The target is a response regulator from Erysipelothrix, possibly a single domain of the full protein.

Target sequence: MYTITIISHHENLDILDCFDPTWCVKCVHTFPLQSEDTDCFLVDIDYCDHDGAALISWLNQNYHKPIVILTTRYRPKRTLELLVQGAQDYLVEPYNCEITHERITTLIETYDKRKHI

Its site, a helical face bordered by loops and a strand, is addressed here by a minibinder of 73 residues.

Starting binder sequence: QYYELEIDPNLSEEELEEFLFAMFVKLIRDLKSMGSPEMVRYVGKKRSNSSIRTMIGTVKAAIKYVNDYRRNQ

A model of the two together, with the target as the first chain:
Amino acid sequence: MYTITIISHHENLDILDCFDPTWCVKCVHTFPLQSEDTDCFLVDIDYCDHDGAALISWLNQNYHKPIVILTTRYRPKRTLELLVQGAQDYLVEPYNCEITHERITTLIETYDKRKHI
Amino acid sequence: QYYELEIDPNLSEEELEEFLFAMFVKLIRDLKSMGSPEMVRYVGKKRSNSSIRTMIGTVKAAIKYVNDYRRNQ
């Protein structure tokens, strides 16, 4: 059972259909300035493009939790910039539910172990 | 899984750049999963200032690092 926080300007996200029913999913439409208790952040690339580049860096500095970028189409140059800023992975529409579940689960499990290396 | 860098000589400069960025994305994902923050920073730094020649060299270096790591598993 994991808690997933989605950061997006949009309310209806197709990726929600792929989530494990045991996951607790929170959707926020604002920059999370207060403490968030979560296992993973999913950040809509549209949010990053509209609210500046700082969110990924800020999340990485202030939370030690994995960050996954959600994008509507493959944008290799922009995706690379976000990965370099501190995002750990990305998912591209149309979302595959098996891949989505596997990548998020593996990232949460692997990321926690690497913090203590 | 080992990486090979095969560049189609018929690519335009724009097509080659897009291919190299796609390679960088794949390599950065693997470097992060391997817990290799120095190589992630190296690739990120070199990419930001890059001619195509420099990008090719950086991709080759990252490929060698990933492949060497996997051979030693």

On the target, Pro76, Leu80, Leu83 and Val84 form a nonpolar patch alongside Lys77, Thr79 and Glu81. Around them lie the loop residues Tyr74, Gly86, Ala87 and Gln88, the strand residues Asp89 and Tyr90, and the helical Arg103. The binder meets this surface mainly through its first helix. All structures and binding effects described here are computed, not measured. Each trial is compared with the template, the best design up to that point.

## Trial 1: F24L

The interface after F24L is predicted to be far more stable, and the variant becomes the template. Both side chains rest against target Leu80 from the first helix, while binder Ala22 newly reaches target Pro76 and binder Ile28 reaches target Val84. Leucine may let the helix settle more closely.

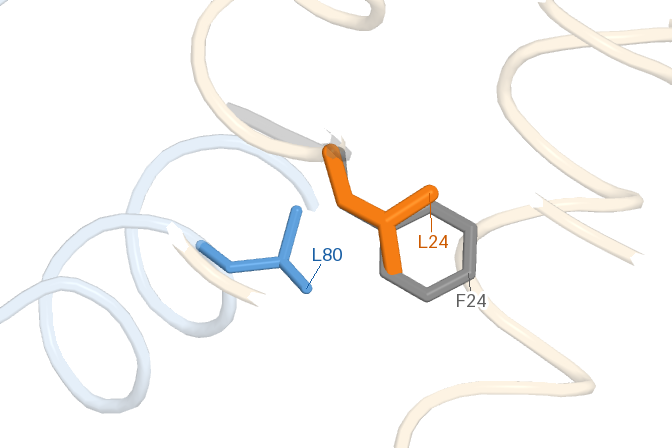
F24L beside target Leu80, with the old side chain in gray, the new one in orange and the target in blue. These views use one predicted model apiece and draw its polar contacts as dashes; only those that persist from model to model count as bonds in the text.

## Trial 2: I28Y

Modelling suggests that I28Y costs the binder much of its affinity. Ile28 lies against target Leu80, Leu83 and Val84, whereas the variant cannot be placed reliably. A large ring with a polar hydroxyl probably fits this aliphatic patch poorly.

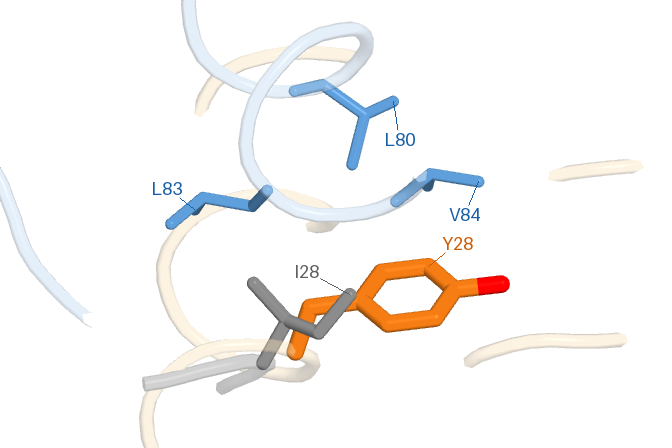
I28Y with target Leu80, Leu83 and Val84.

## Trial 3: L24Y

Given L24Y, the binder is expected to bind about as well as before, so leucine stays. Tyrosine still touches target Leu80. Binder Lys32 and Arg47 gain packing, perhaps offsetting the lost contact between binder Ile28 and target Val84. Since this ring is tolerated, size alone cannot explain why phenylalanine fares worse.

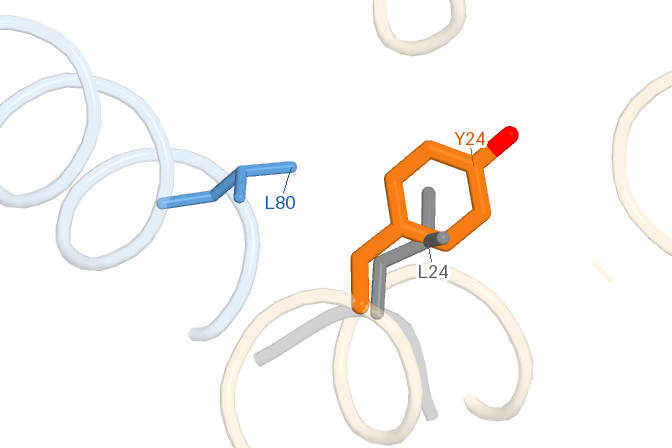
L24Y beside target Leu80.

## Trial 4: F21L

The modelled interface after F21L is far less stable. In the first helix, Phe21 spans target Pro76, Lys77 and Leu80, but leucine reaches only Lys77. Binder Ala22 and Val25 also lose their respective contacts with target Pro76 and Thr79, suggesting that the broad ring helps seat this stretch of helix.

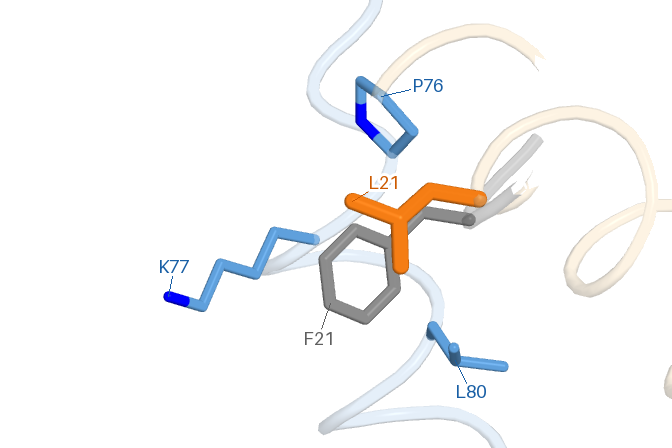
F21L with target Pro76, Lys77 and Leu80.

## Trial 5: E18K+F21S

Upon E18K+F21S, predicted affinity falls sharply. Binder Glu18 ordinarily joins Phe21 in covering target Pro76, and with both replaced no dependable binding arrangement emerges. Serine offers little of the ring's nonpolar surface, although its effect cannot be separated from the charge reversal.

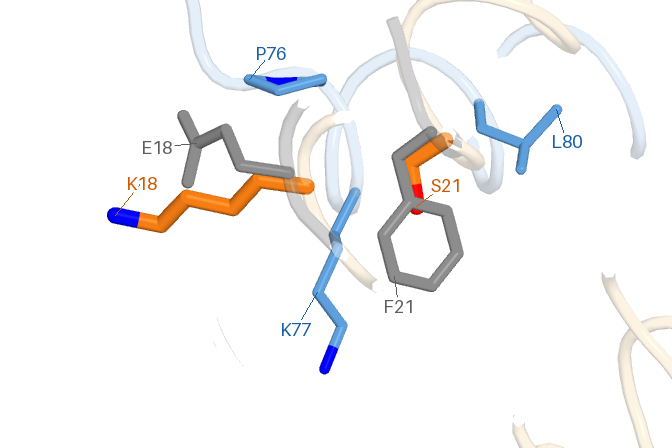
E18K+F21S with target Pro76, Lys77 and Leu80.

## Trial 6: V25N

With V25N, the binder is predicted to bind far worse. Val25 sits centrally, among target Pro76, Thr79, Leu80 and Tyr90. The variant's position on the target is uncertain, but burying an amide here would presumably cost hydrogen bonds to water without replacing them.

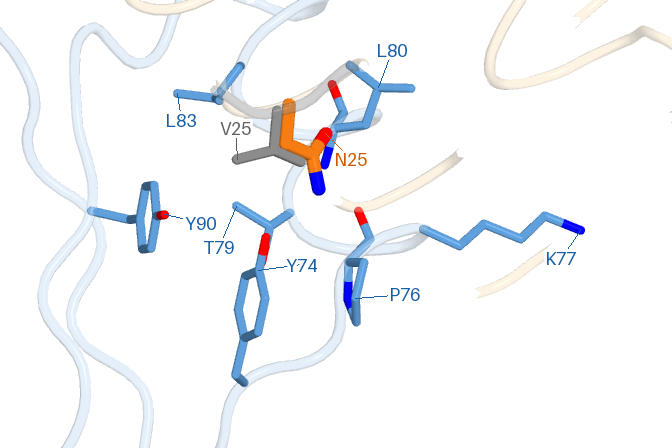
V25N, laid onto the template's pose, among target Pro76, Thr79, Leu80 and Tyr90.

## Trial 7: E18Y+R29N

The interface after E18Y+R29N is expected to be much less stable. In the template, Glu18 touches target Pro76, while Arg29, further along the first helix, forms a salt bridge with target Asp89 and leans on Tyr90. The variant yields no trustworthy complex, and either replacement could be responsible.

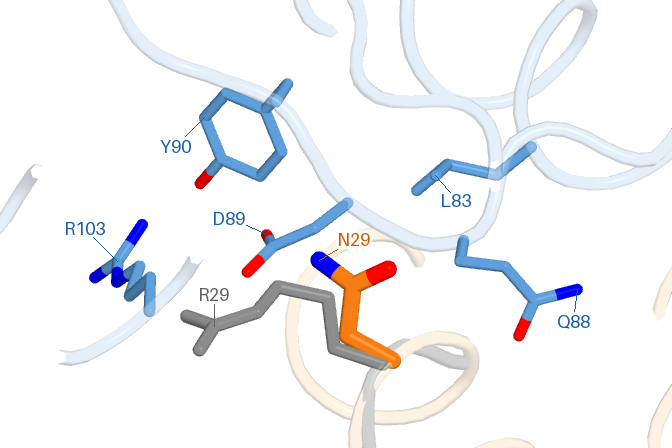
R29N, superimposed on the template's pose, near target Asp89, Tyr90 and Arg103.

## Trial 8: I28L

Modelling suggests that the binder roughly retains its affinity upon I28L, and the template is unchanged. Leucine keeps contact with target Leu83 and Val84 but gives up Leu80, while binder Lys32 gains packing against target Gln88. The patch appears to accept aliphatic side chains of different shapes.

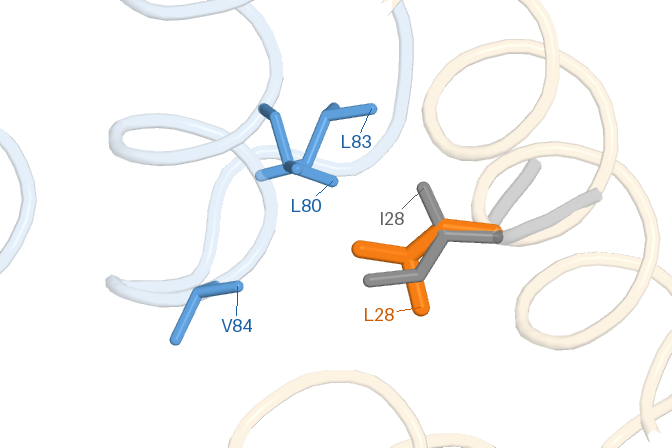
I28L with target Leu80, Leu83 and Val84.

## Trial 9: V25K

If the binder is given V25K, it is expected to bind far more weakly. No convincing arrangement replaces the fit of valine between the target's helix and Tyr90. Lysine is long and charged, and, like asparagine, is probably costly to bury in these largely nonpolar surroundings.

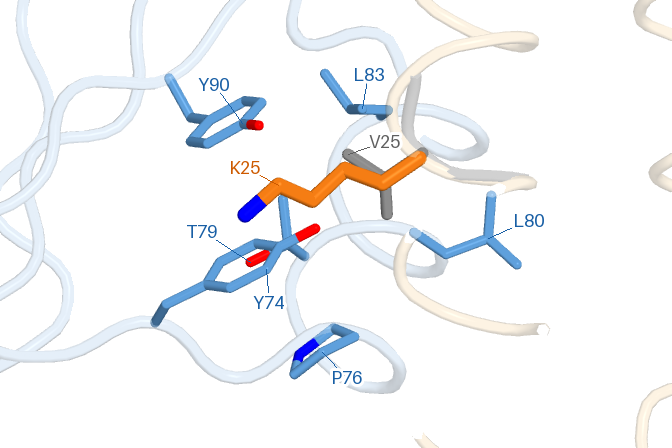
V25K, overlaid on the template's pose, among target Pro76, Thr79, Leu80 and Tyr90.

## Trial 10: F21I+S33T

The computed interface after F21I+S33T is far less stable. Isoleucine preserves the contacts of Phe21 with target Pro76, Lys77 and Leu80, and threonine loses only the glancing contact of Ser33 with target Arg114. Binder Ile28 leaves target Val84, but binder Val25 and Lys32 gain packing. These shifts do not explain so large a decline, and neither replacement is tested alone.

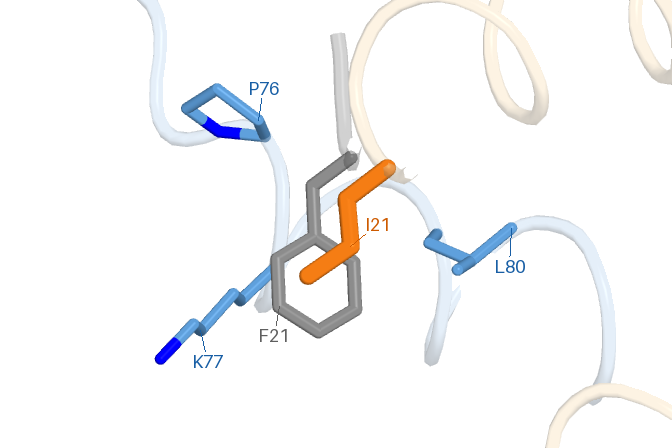
F21I with target Pro76, Lys77 and Leu80.

## Trial 11: K26E

Upon K26E, the binder gains predicted affinity, and the replacement joins the template. Lys26, in the first helix, has no lasting partner, whereas glutamate forms a hydrogen bond with target Tyr90. A carboxylate is a good acceptor for a tyrosine hydroxyl, which plausibly accounts for the gain. Elsewhere, binder Lys32 picks up target Gln88 and binder Ala22 releases target Pro76.

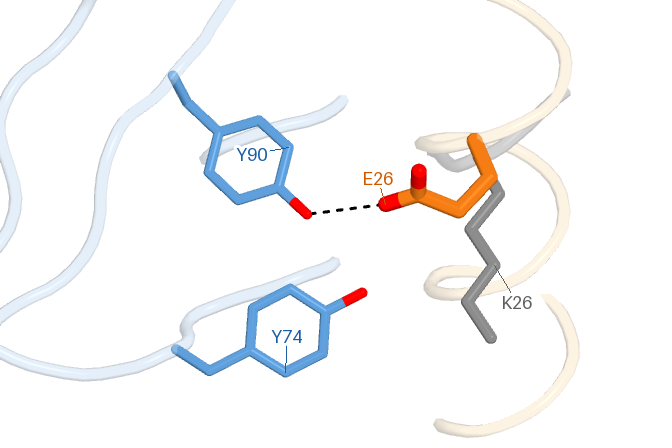
K26E near target Tyr74 and Tyr90.

## Trial 12: F21E

With F21E, the binder is predicted to bind worse. Glutamate keeps contact with target Lys77 but leaves Pro76 and Leu80, the ring's nonpolar partners. Attraction to the lysine might soften the loss, although no salt bridge appears.

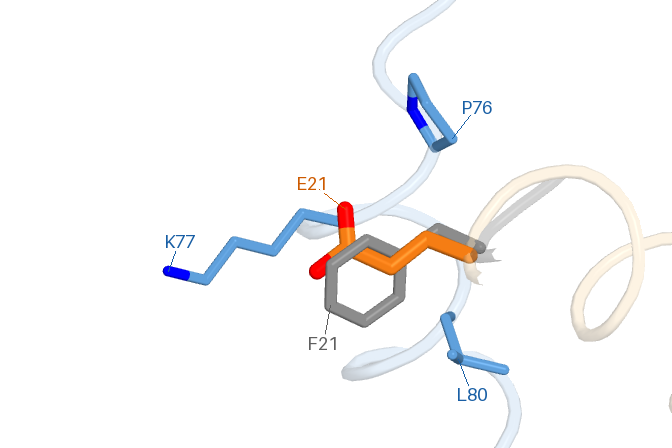
F21E with target Pro76, Lys77 and Leu80.

## Trial 13: K32E

The interface after K32E is predicted to be much less stable. Lys32, late in the first helix, donates hydrogen bonds to the backbone of target Leu83 and Ala87 and lies against Leu83 and Gln88. A carboxylate cannot donate to these carbonyl oxygens and would tend to repel them, which may be why the variant finds no well-defined position.

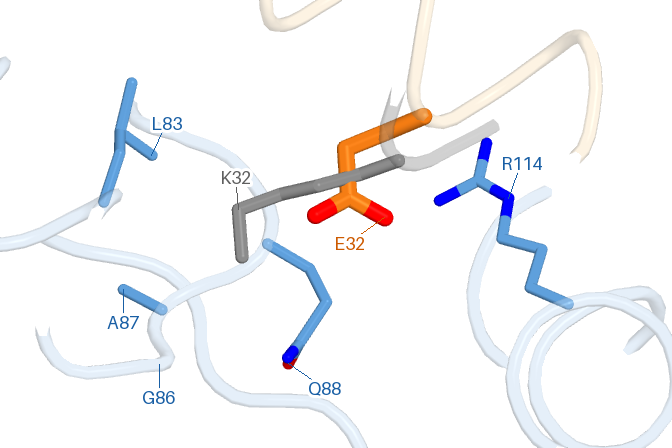
K32E with target Leu83, Gly86, Ala87 and Gln88.

## Trial 14: R29W

Modelling indicates a large loss of affinity upon R29W. Tryptophan touches target Asp89 and forms a hydrogen bond to the Gln88 backbone, but lacks arginine's salt bridge and its contact with Tyr90. Binder Lys32 also loses its packing against target Gln88. The rigid, bulky ring may sit awkwardly along the strand.

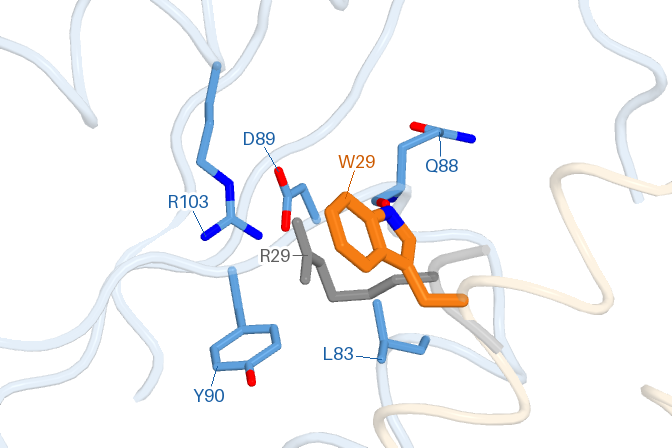
R29W near target Gln88, Asp89, Tyr90 and Arg103.

## Trial 15: A22E+R29H

Given A22E+R29H, the binder is expected to bind far worse. Glu22 keeps alanine's contact with target Tyr74 and adds Pro76. His29 makes hydrogen bonds to target Asp89 and Arg103 in place of arginine's salt bridge and Tyr90 packing. Binder Glu26 also loses its bond to Tyr90, so disengaging that tyrosine may outweigh the new contacts, though the two replacements cannot be judged separately.

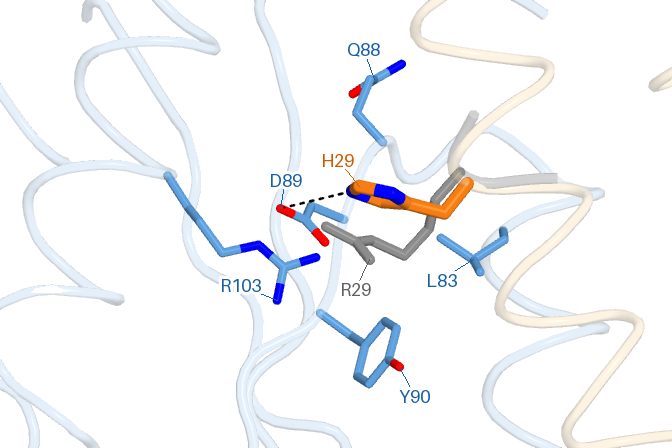
R29H near target Asp89, Tyr90 and Arg103.

## Trial 16: I28V+R47L

The modelled interface after I28V+R47L is more stable, and both replacements enter the template. Valine retains target Leu80 and Leu83 but no longer reaches Val84. In the second helix, Leu47 keeps arginine's contact with target Leu80 and exchanges a salt bridge with Glu81 for packing. Binder Ala22 also regains target Pro76. A snugger nonpolar fit around Leu80 is possible, but the credit belongs to the pair.

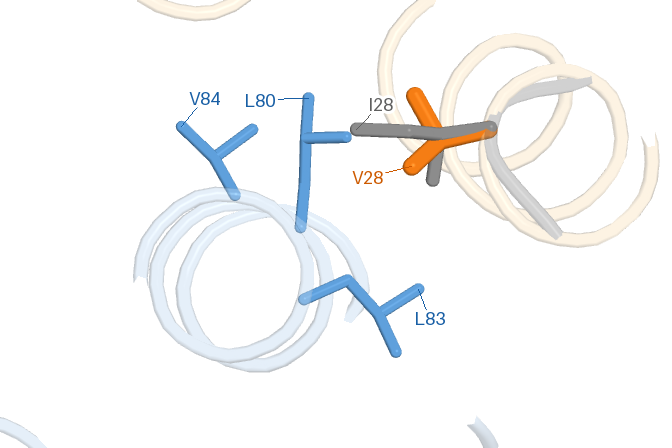
I28V with target Leu80, Leu83 and Val84.

## Trial 17: V25A

Upon V25A, the binder loses predicted affinity. Alanine still touches target Leu80 and Tyr90 but falls short of Pro76 and Thr79. The hydrogen bond from binder Glu26 disappears, as does the contact of binder Leu47 with target Glu81. A methyl group seems chemically suitable but too small to fill the space.

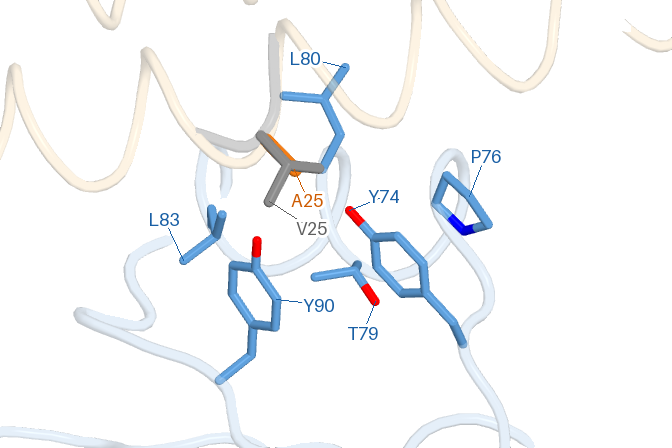
V25A among target Pro76, Thr79, Leu80 and Tyr90.

## Trial 18: R29I

With R29I, the binder is predicted to bind much as before, and the template keeps arginine. Isoleucine forfeits the salt bridge, yet stays against target Asp89 and Tyr90 and, together with binder Val25, now reaches target Leu83. The backbone of binder Lys32 gains a hydrogen bond with target His116. These additions, and the removal of a positive charge near target Arg103, may compensate.

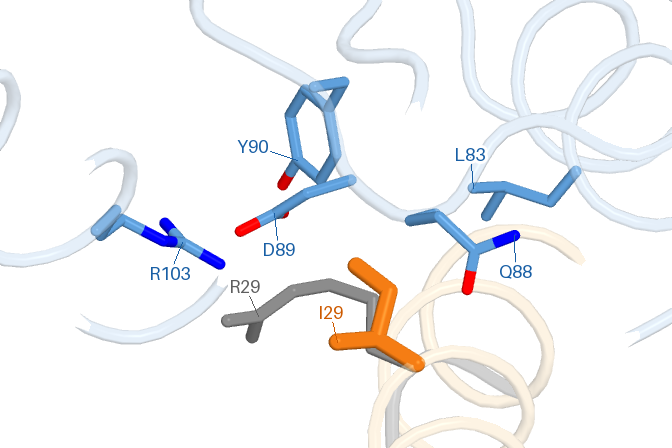
R29I with target Leu83, Asp89, Tyr90 and Arg103.

## The resulting design

The best design carries F24L+K26E+I28V+R47L. It is predicted to bind far better than the starting binder, and its interface is modelled with confidence.

Final binder sequence: QYYELEIDPNLSEEELEEFLFAMLVELVRDLKSMGSPEMVRYVGKKLSNSSIRTMIGTVKAAIKYVNDYRRNQ

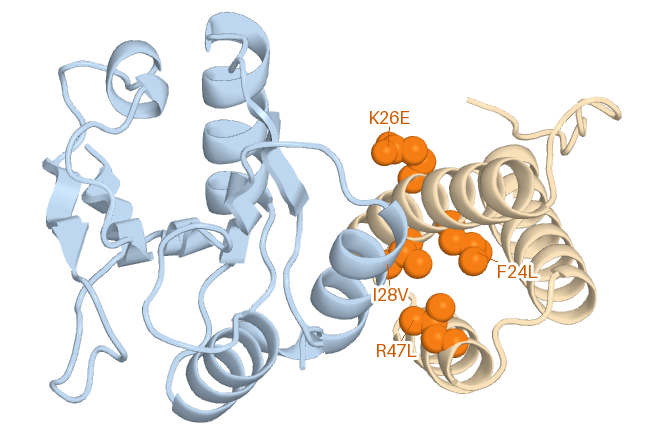
The whole final complex, with the target in pale blue, the binder in pale orange and side chains that differ from the start as orange spheres.

The predictions favor a helix that covers the target's Pro76, Leu80 and Leu83 with closely fitted nonpolar side chains. On the binder, this means phenylalanine at 21, valine at 25 and a modest aliphatic residue at 28, with Val28 favored in combination with Leu47. Position 24 does better with leucine or tyrosine than with phenylalanine.

Around this core, they favor binder Glu26 as an acceptor for target Tyr90 and binder Lys32 as a donor to the target backbone. Position 29 accepts arginine or isoleucine, both of which lie against target Asp89 and Tyr90, so its salt bridge appears replaceable. The predictions weigh against removing the ring at 21, placing a polar, charged or undersized residue at 25, introducing a bulky aromatic at 28 or 29, and reversing the charge at 32.